Interviewer: A phenylalanine stands out at this site on a bacterial protein-glutamate methylesterase, surrounded by side chains from a 64-residue, two-helix minibinder.

The target is: MIFIGASTGGTEAIKQVLADLPASVPPVLIVQHMPEMFTGAFARRLDGLCSVKVKEAEDGESIQGGTVYIAPGHSHLSIVRSPTGLQCSLSRAEPVNRHRPSVDVLFSSAARTVGAGAVGVLLTGMGKDGARGLLEMREAGGWTIAQDHDSCVVYGMPREAALLGAACEVVTLKDVAQQILRHLGHGATRNG

The starting binder is: SEEEEEEIEAFLEIINNKMKKEAEEEFEKFVEKNPGLSLDEQLDVFIEFMSKMEKEFKKIFDKY

What kind of evidence do we have?

Designer: Every structure and outcome here is computed, with no experiment behind it. That phenylalanine is target F38. The binder also reaches target loops around T8, M126 and V154, and the arginines R45 and R159. Each trial is compared with the incumbent, the best design so far.

Interviewer: Take F27L/E54N/F61K. Binder F27 touches target F38, E54 hydrogen-bonds to the target's G9 backbone, and F61 covers target M126, V154 and Y155. Does the binder attach better afterward?

Designer: No, it is predicted to attach less well. L27 still meets target F38, but N54 loses the backbone bond and K61 keeps only target V154. Either loss could contribute.

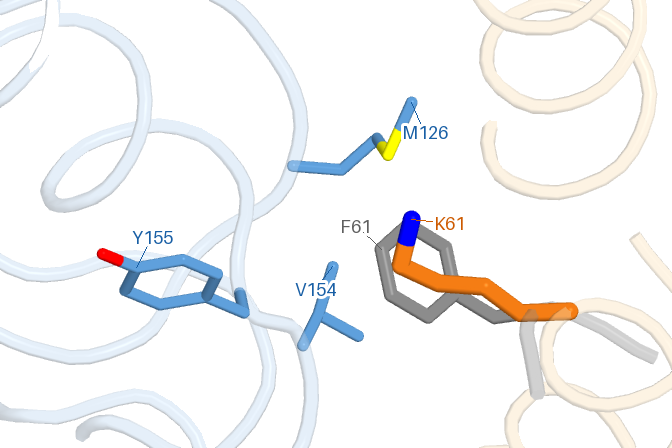
F61K beside target M126, V154 and Y155, with the old side chain gray, the new one orange and target residues blue. Dashes in these pictures mark polar contacts in a single prediction; the description keeps to bonds found in a majority of the models.

Interviewer: Should I expect D44H/F46L to boost binding? Binder D44 forms a salt bridge with target R45, and F46 rests against target P35 and F38.

Designer: No, expect a steep decline. H44 has no lasting contact, and L46 misses target P35. Both the charge pair and the ring's reach may matter.

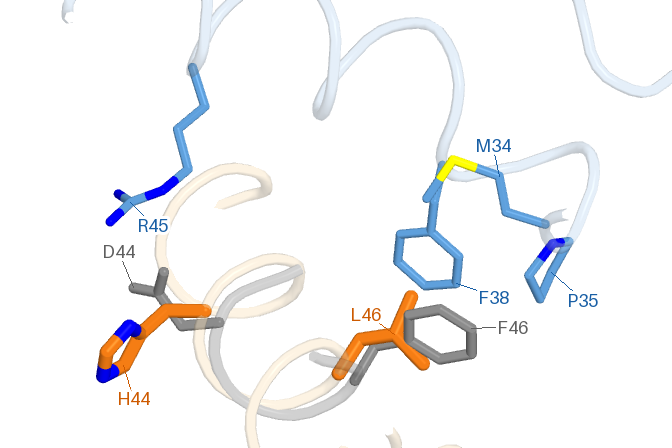
F46L and D44H with target M34, P35, F38 and R45.

Interviewer: Say whether Q42W/F46Y raises binding. Both original residues lean on target F38, and F46 also on target P35.

Designer: It doesn't; predicted binding falls sharply. The new rings keep those partners, but the binder shifts, and its L12 and E13 leave target M126. Tryptophan's bulk may cause the move, though neither substitution is isolated.

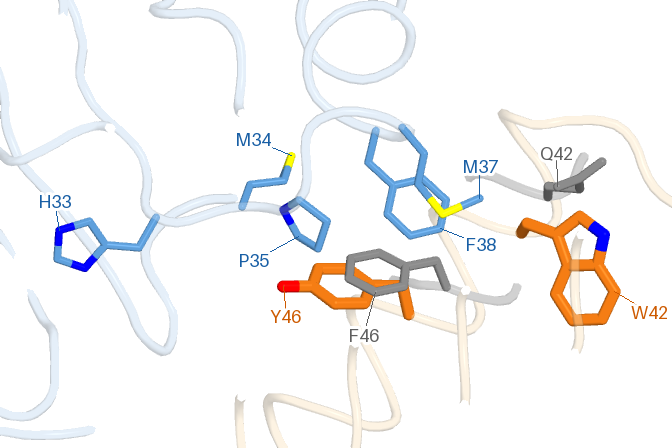
F46Y and Q42W near target M34, P35, M37 and F38.

Interviewer: Would E5D/L39F compromise the hold? Binder E5 grazes target R159, while L39 sits against target F38 and A41.

Designer: Yes, severely, in the prediction. D5 still grazes the arginine, F39 keeps only target A41, and binder K20 loses its bond to target T8. An aromatic ring may fit poorly at 39.

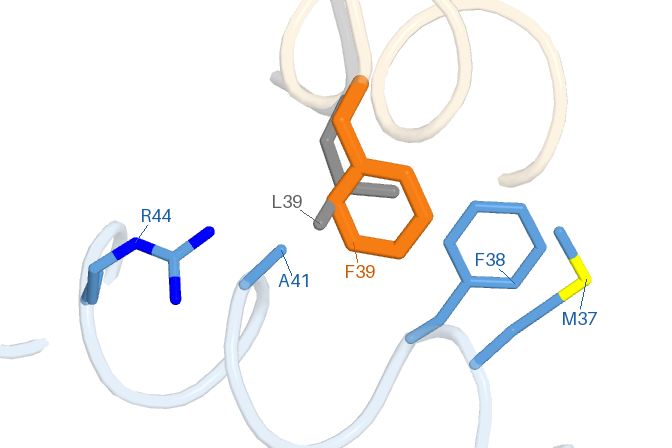
L39F among target M37, F38, A41 and R44.

Interviewer: Suppose E9N/L39Y is introduced, changing that same leucine and the glutamate paired with target R159. What happens to binding?

Designer: It is expected to weaken. N9 gives up the salt bridge. Y39 bonds to the target's M37 backbone and touches its A41 and R44, but leaves F38. The new bond apparently cannot cover the losses.

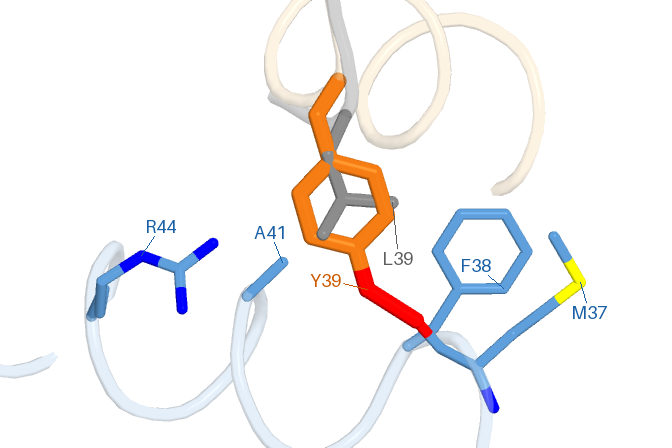
L39Y among target M37, F38, A41 and R44.

Interviewer: Does the binder attach better after D44E/E54I? D44 pairs with target R45, and E54 lies against target T8 while bonding to G9.

Designer: No, modelled attachment is far poorer. E44 preserves the salt bridge, but I54 has no polar tip for the backbone bond, and binder N16 and K20 lose their bonds to the same loop. That makes E54I the likelier cause.

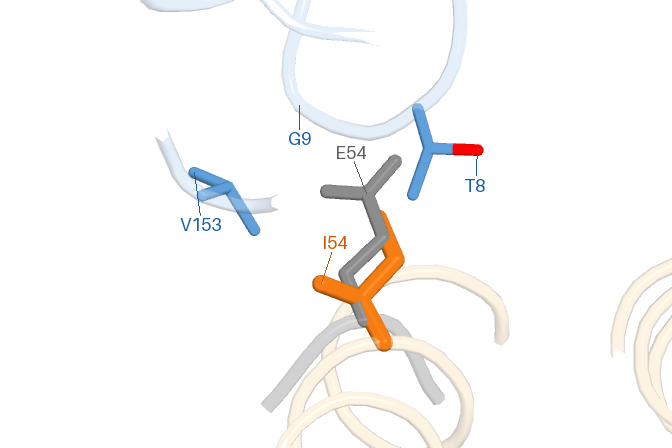
E54I beside target T8, G9 and V153.

Interviewer: Should I expect a boost from E13N/N16M/E54Q? Binder E13 and N16 touch target M126, N16 bonds to target T8, and E54 to target G9.

Designer: No, expect a large decline. N13 keeps its partner, M16 adds target V154 and Q54 adds target V153, but the hydrogen bonds to target S7, T8 and G9 disappear. Even glutamine fails to reproduce glutamate's bond here, suggesting that the carboxylate matters.

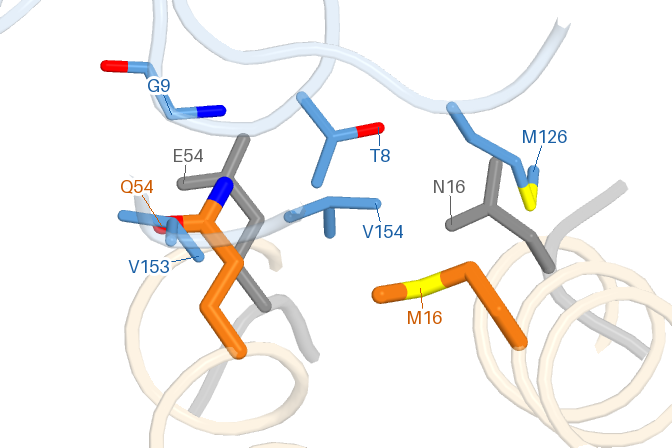
E54Q and N16M with target T8, G9, M126, V153 and V154.

Interviewer: Say whether E9Y/F46Y/F61Q raises binding. Binder E9 pairs with target R159, F46 meets target P35 and F38, and F61 covers target M126, V154 and Y155.

Designer: It does, by a large predicted margin, and this becomes the incumbent. Y9 lies against target Y155 and R159, Y46 keeps the old partners, and Q61 hydrogen-bonds to the backbone of target V153 and Y155. An amide can both donate and accept hydrogen bonds, which plausibly suits an exposed loop, but the credit belongs to the set.

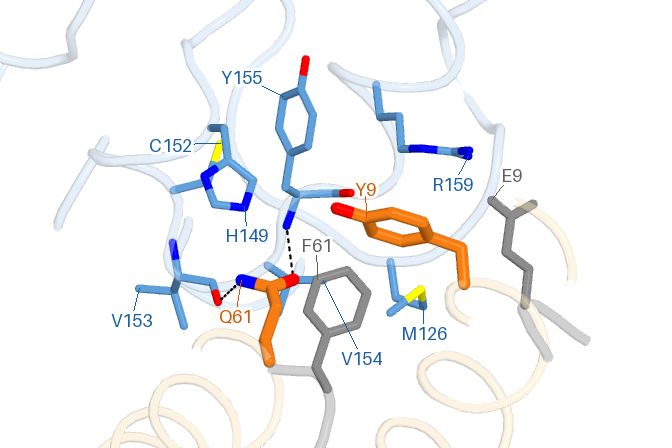
F61Q and E9Y near target M126, V153, V154, Y155 and R159.

Interviewer: Would Y9W/D44E compromise the hold, given Y9's place on target Y155 and R159, and D44's bridge to target R45?

Designer: Unlikely; the predicted hold stays about the same. Both replacements keep those contacts, presumably because they preserve a ring and a negative charge. Neither is carried forward.

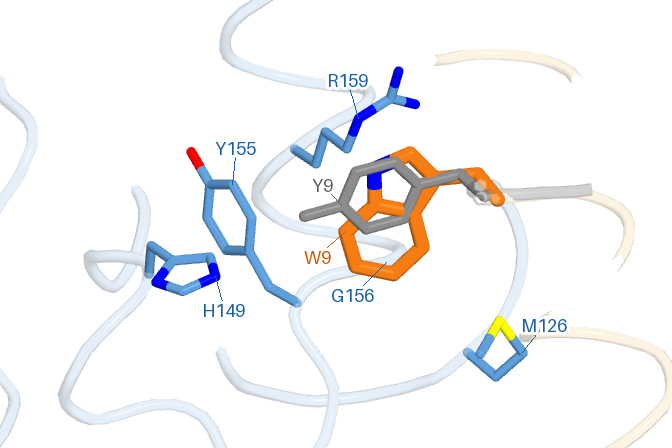
Y9W near target M126, Y155 and R159.

Interviewer: Suppose K20Y/D40E goes in. In the incumbent, K20 only brushes target S7 and T8, and D40 pairs with target R44. What happens?

Designer: Little change is predicted, so the incumbent stays. Y20 merely skims target T8, and E40 keeps the salt bridge, which seems to tolerate a longer acid.

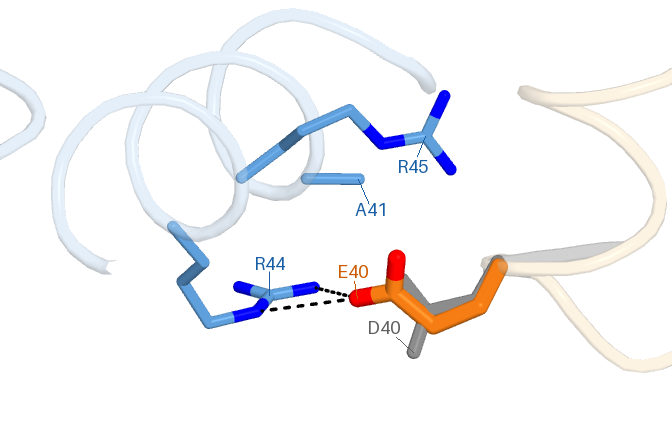
D40E beside target A41, R44 and R45.

Interviewer: Is attachment better after E6R/L39A/Y46W? Binder E6 pairs with target R159 near E160, L39 touches target M37 and F38, and Y46 meets target P35 and F38.

Designer: No, it is computed to be about as before. R6 loses both the salt bridge and the nearby like charge, A39 hardly reaches the target, and W46 adds target M34. Gains and losses may cancel.

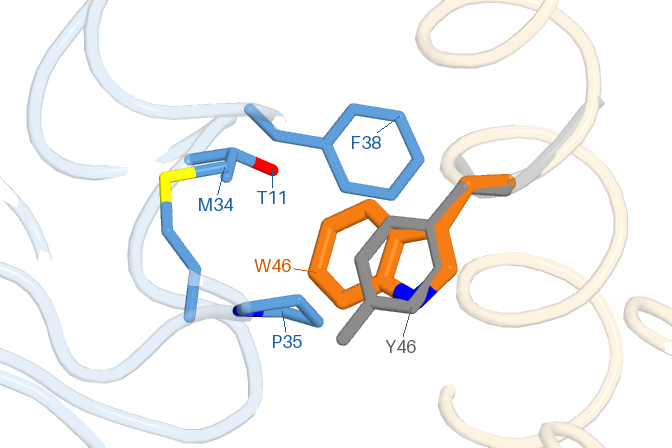
Y46W with target T11, M34, P35 and F38.

Interviewer: Should I expect L39I/L43F to boost binding? L39 touches target M37 and F38, and L43 lies among target F38, A41 and R45.

Designer: Yes, a boost is predicted, and both substitutions join the incumbent. I39 keeps target F38, while F43 retains leucine's partners and adds target M34 and F42. The ring probably fills this hydrophobic patch more fully, although its effect is not separated from that of I39.

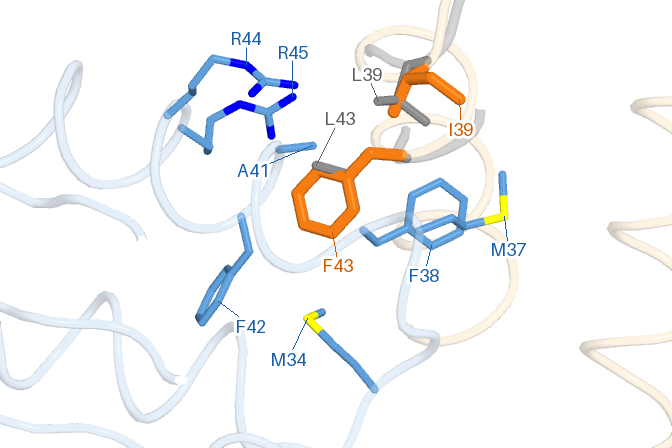
L43F and L39I among target M34, F38, A41, F42 and R45.

Interviewer: Say whether E54P/Q61R raises binding. Both original residues bond to target backbone, E54 at G9 and Q61 at V153 and Y155.

Designer: It doesn't; it greatly lowers predicted binding. P54 touches only target V153, R61 bonds to target C152 instead, and binder K58 loses its backbone bonds to target D150 and C152. The polar network seems to unravel, and proline may also distort the helix.

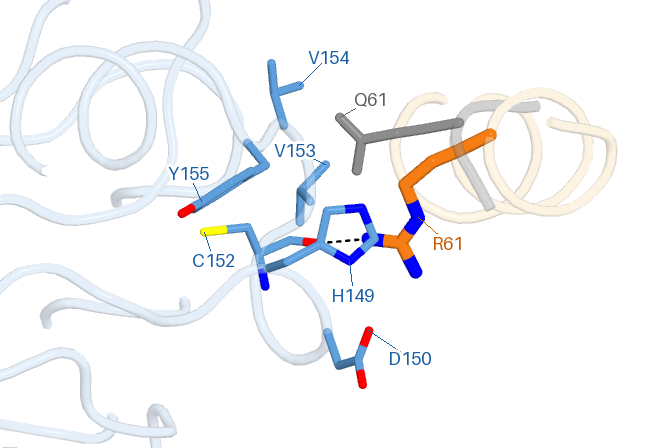
Q61R beside target D150, C152, V153 and Y155.

Interviewer: Would Y9T/E54I compromise the hold? Y9 rests on target Y155 and R159, while E54 sits among target T8, G9 and V153.

Designer: Yes, the modelled hold is much weaker. T9 no longer reaches target Y155, I54 lacks the bond to target G9, and binder K58 again loses its backbone bonds. Hydrophobic contact at 54 looks like a poor replacement, and the missing ring may add to the cost.

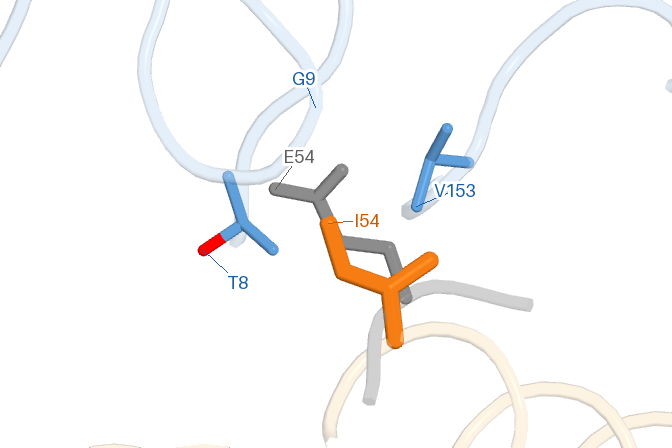
E54I with target T8, G9 and V153.

Interviewer: Suppose the binder takes F27H/E32A/P35G. Its F27 touches target F38, while its E32 and its own loop residue P35 have no consistent partner. What follows?

Designer: Little change in predicted binding. H27 still meets target F38, though binder I39 slips off it, and the other two remain outside the interface. A smaller ring seems adequate at 27.

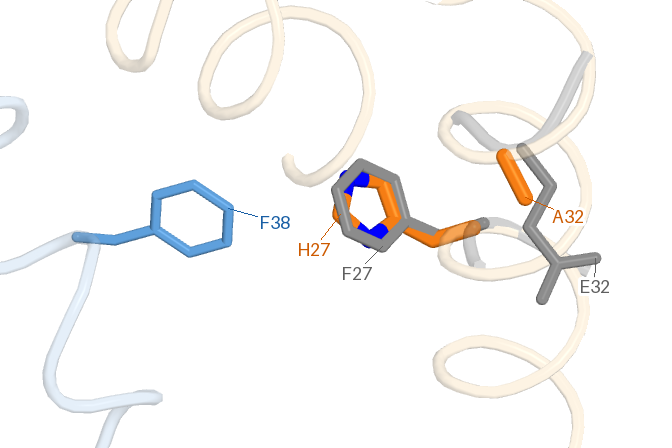
F27H and E32A shown with target F38.

Interviewer: Does the binder attach better with Y9W/E54A? Again, Y9 contacts target Y155 and R159, and E54 bonds to target G9.

Designer: No, it is predicted to attach less well. W9 adds target M126, but A54 makes no bond and scarcely reaches target T8 and V153. Since tryptophan is tolerated alongside D44E, the missing glutamate is the likelier cause.

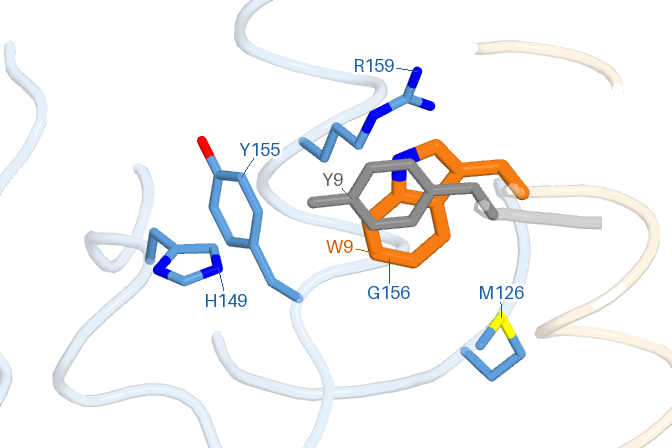
Y9W beside target M126, Y155 and R159.

Interviewer: Should I expect a boost from F43W/Q61W? Binder F43 spans target M34, F38, A41, F42 and R45, and Q61 bonds to target V153 and Y155.

Designer: No, expect a major decline. W43 loses target R45, and W61 trades its backbone bonds for nonpolar contact with target M126, V154 and Y155. Binder Y9 also leaves target Y155. Crowding and lost bonds could both contribute.

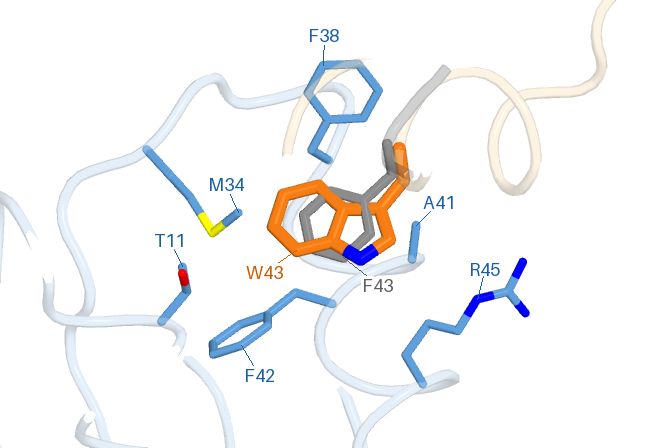
F43W among target M34, F38, A41, F42 and R45.

Interviewer: Say whether N16Q/Q42F raises binding. Binder N16 touches target M126, and Q42 touches target F38.

Designer: It doesn't; predicted binding is flat. The new phenylalanine keeps target F38, while Q16 adds a bond to target T8 and contact with target V154. The contacts don't explain why these additions bring no gain.

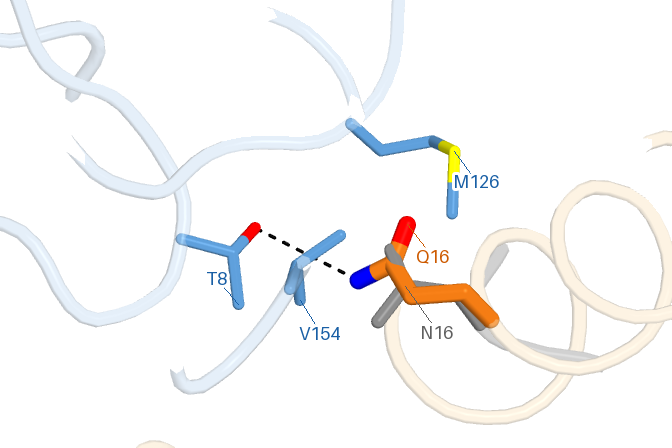
N16Q with target T8, M126 and V154.

Interviewer: Which design comes out best overall?

Designer: The one carrying E9Y/L39I/L43F/F46Y/F61Q. It is predicted to bind far better than the start, and its interface is modelled with confidence.

Its sequence is: SEEEEEEIYAFLEIINNKMKKEAEEEFEKFVEKNPGLSIDEQFDVYIEFMSKMEKEFKKIQDKY

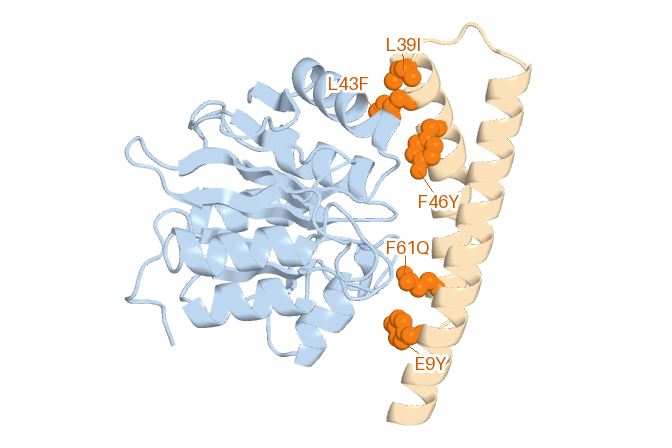
The whole final complex, with the target pale blue, the binder pale orange and side chains that differ from the start as orange spheres.

Interviewer: What does this target want from a binder?

Designer: Around target F38, the predictions favor hydrophobic side chains of suitable size: phenylalanine at binder position 43, an aromatic ring at 46 and an aliphatic residue such as isoleucine at 39. Acids at binder 40 and 44 pair with target R44 and R45, and either length appears acceptable.

At the target's loops, they favor polar groups that reach the backbone: glutamate at binder 54 for target G9, and glutamine at 61 for target V153 and Y155. Binder K58 bonds nearby, though it is never varied. Tyrosine or tryptophan at binder 9 suits target Y155 and R159.

Because substitutions come in groups, each preference is an inference. With that caution, the predictions argue against replacing binder E54, placing aromatic rings at 39, using tryptophan at 42 or 43, or putting lysine, arginine or tryptophan at 61. They favor filling the hydrophobic patch while keeping the backbone hydrogen bonds intact.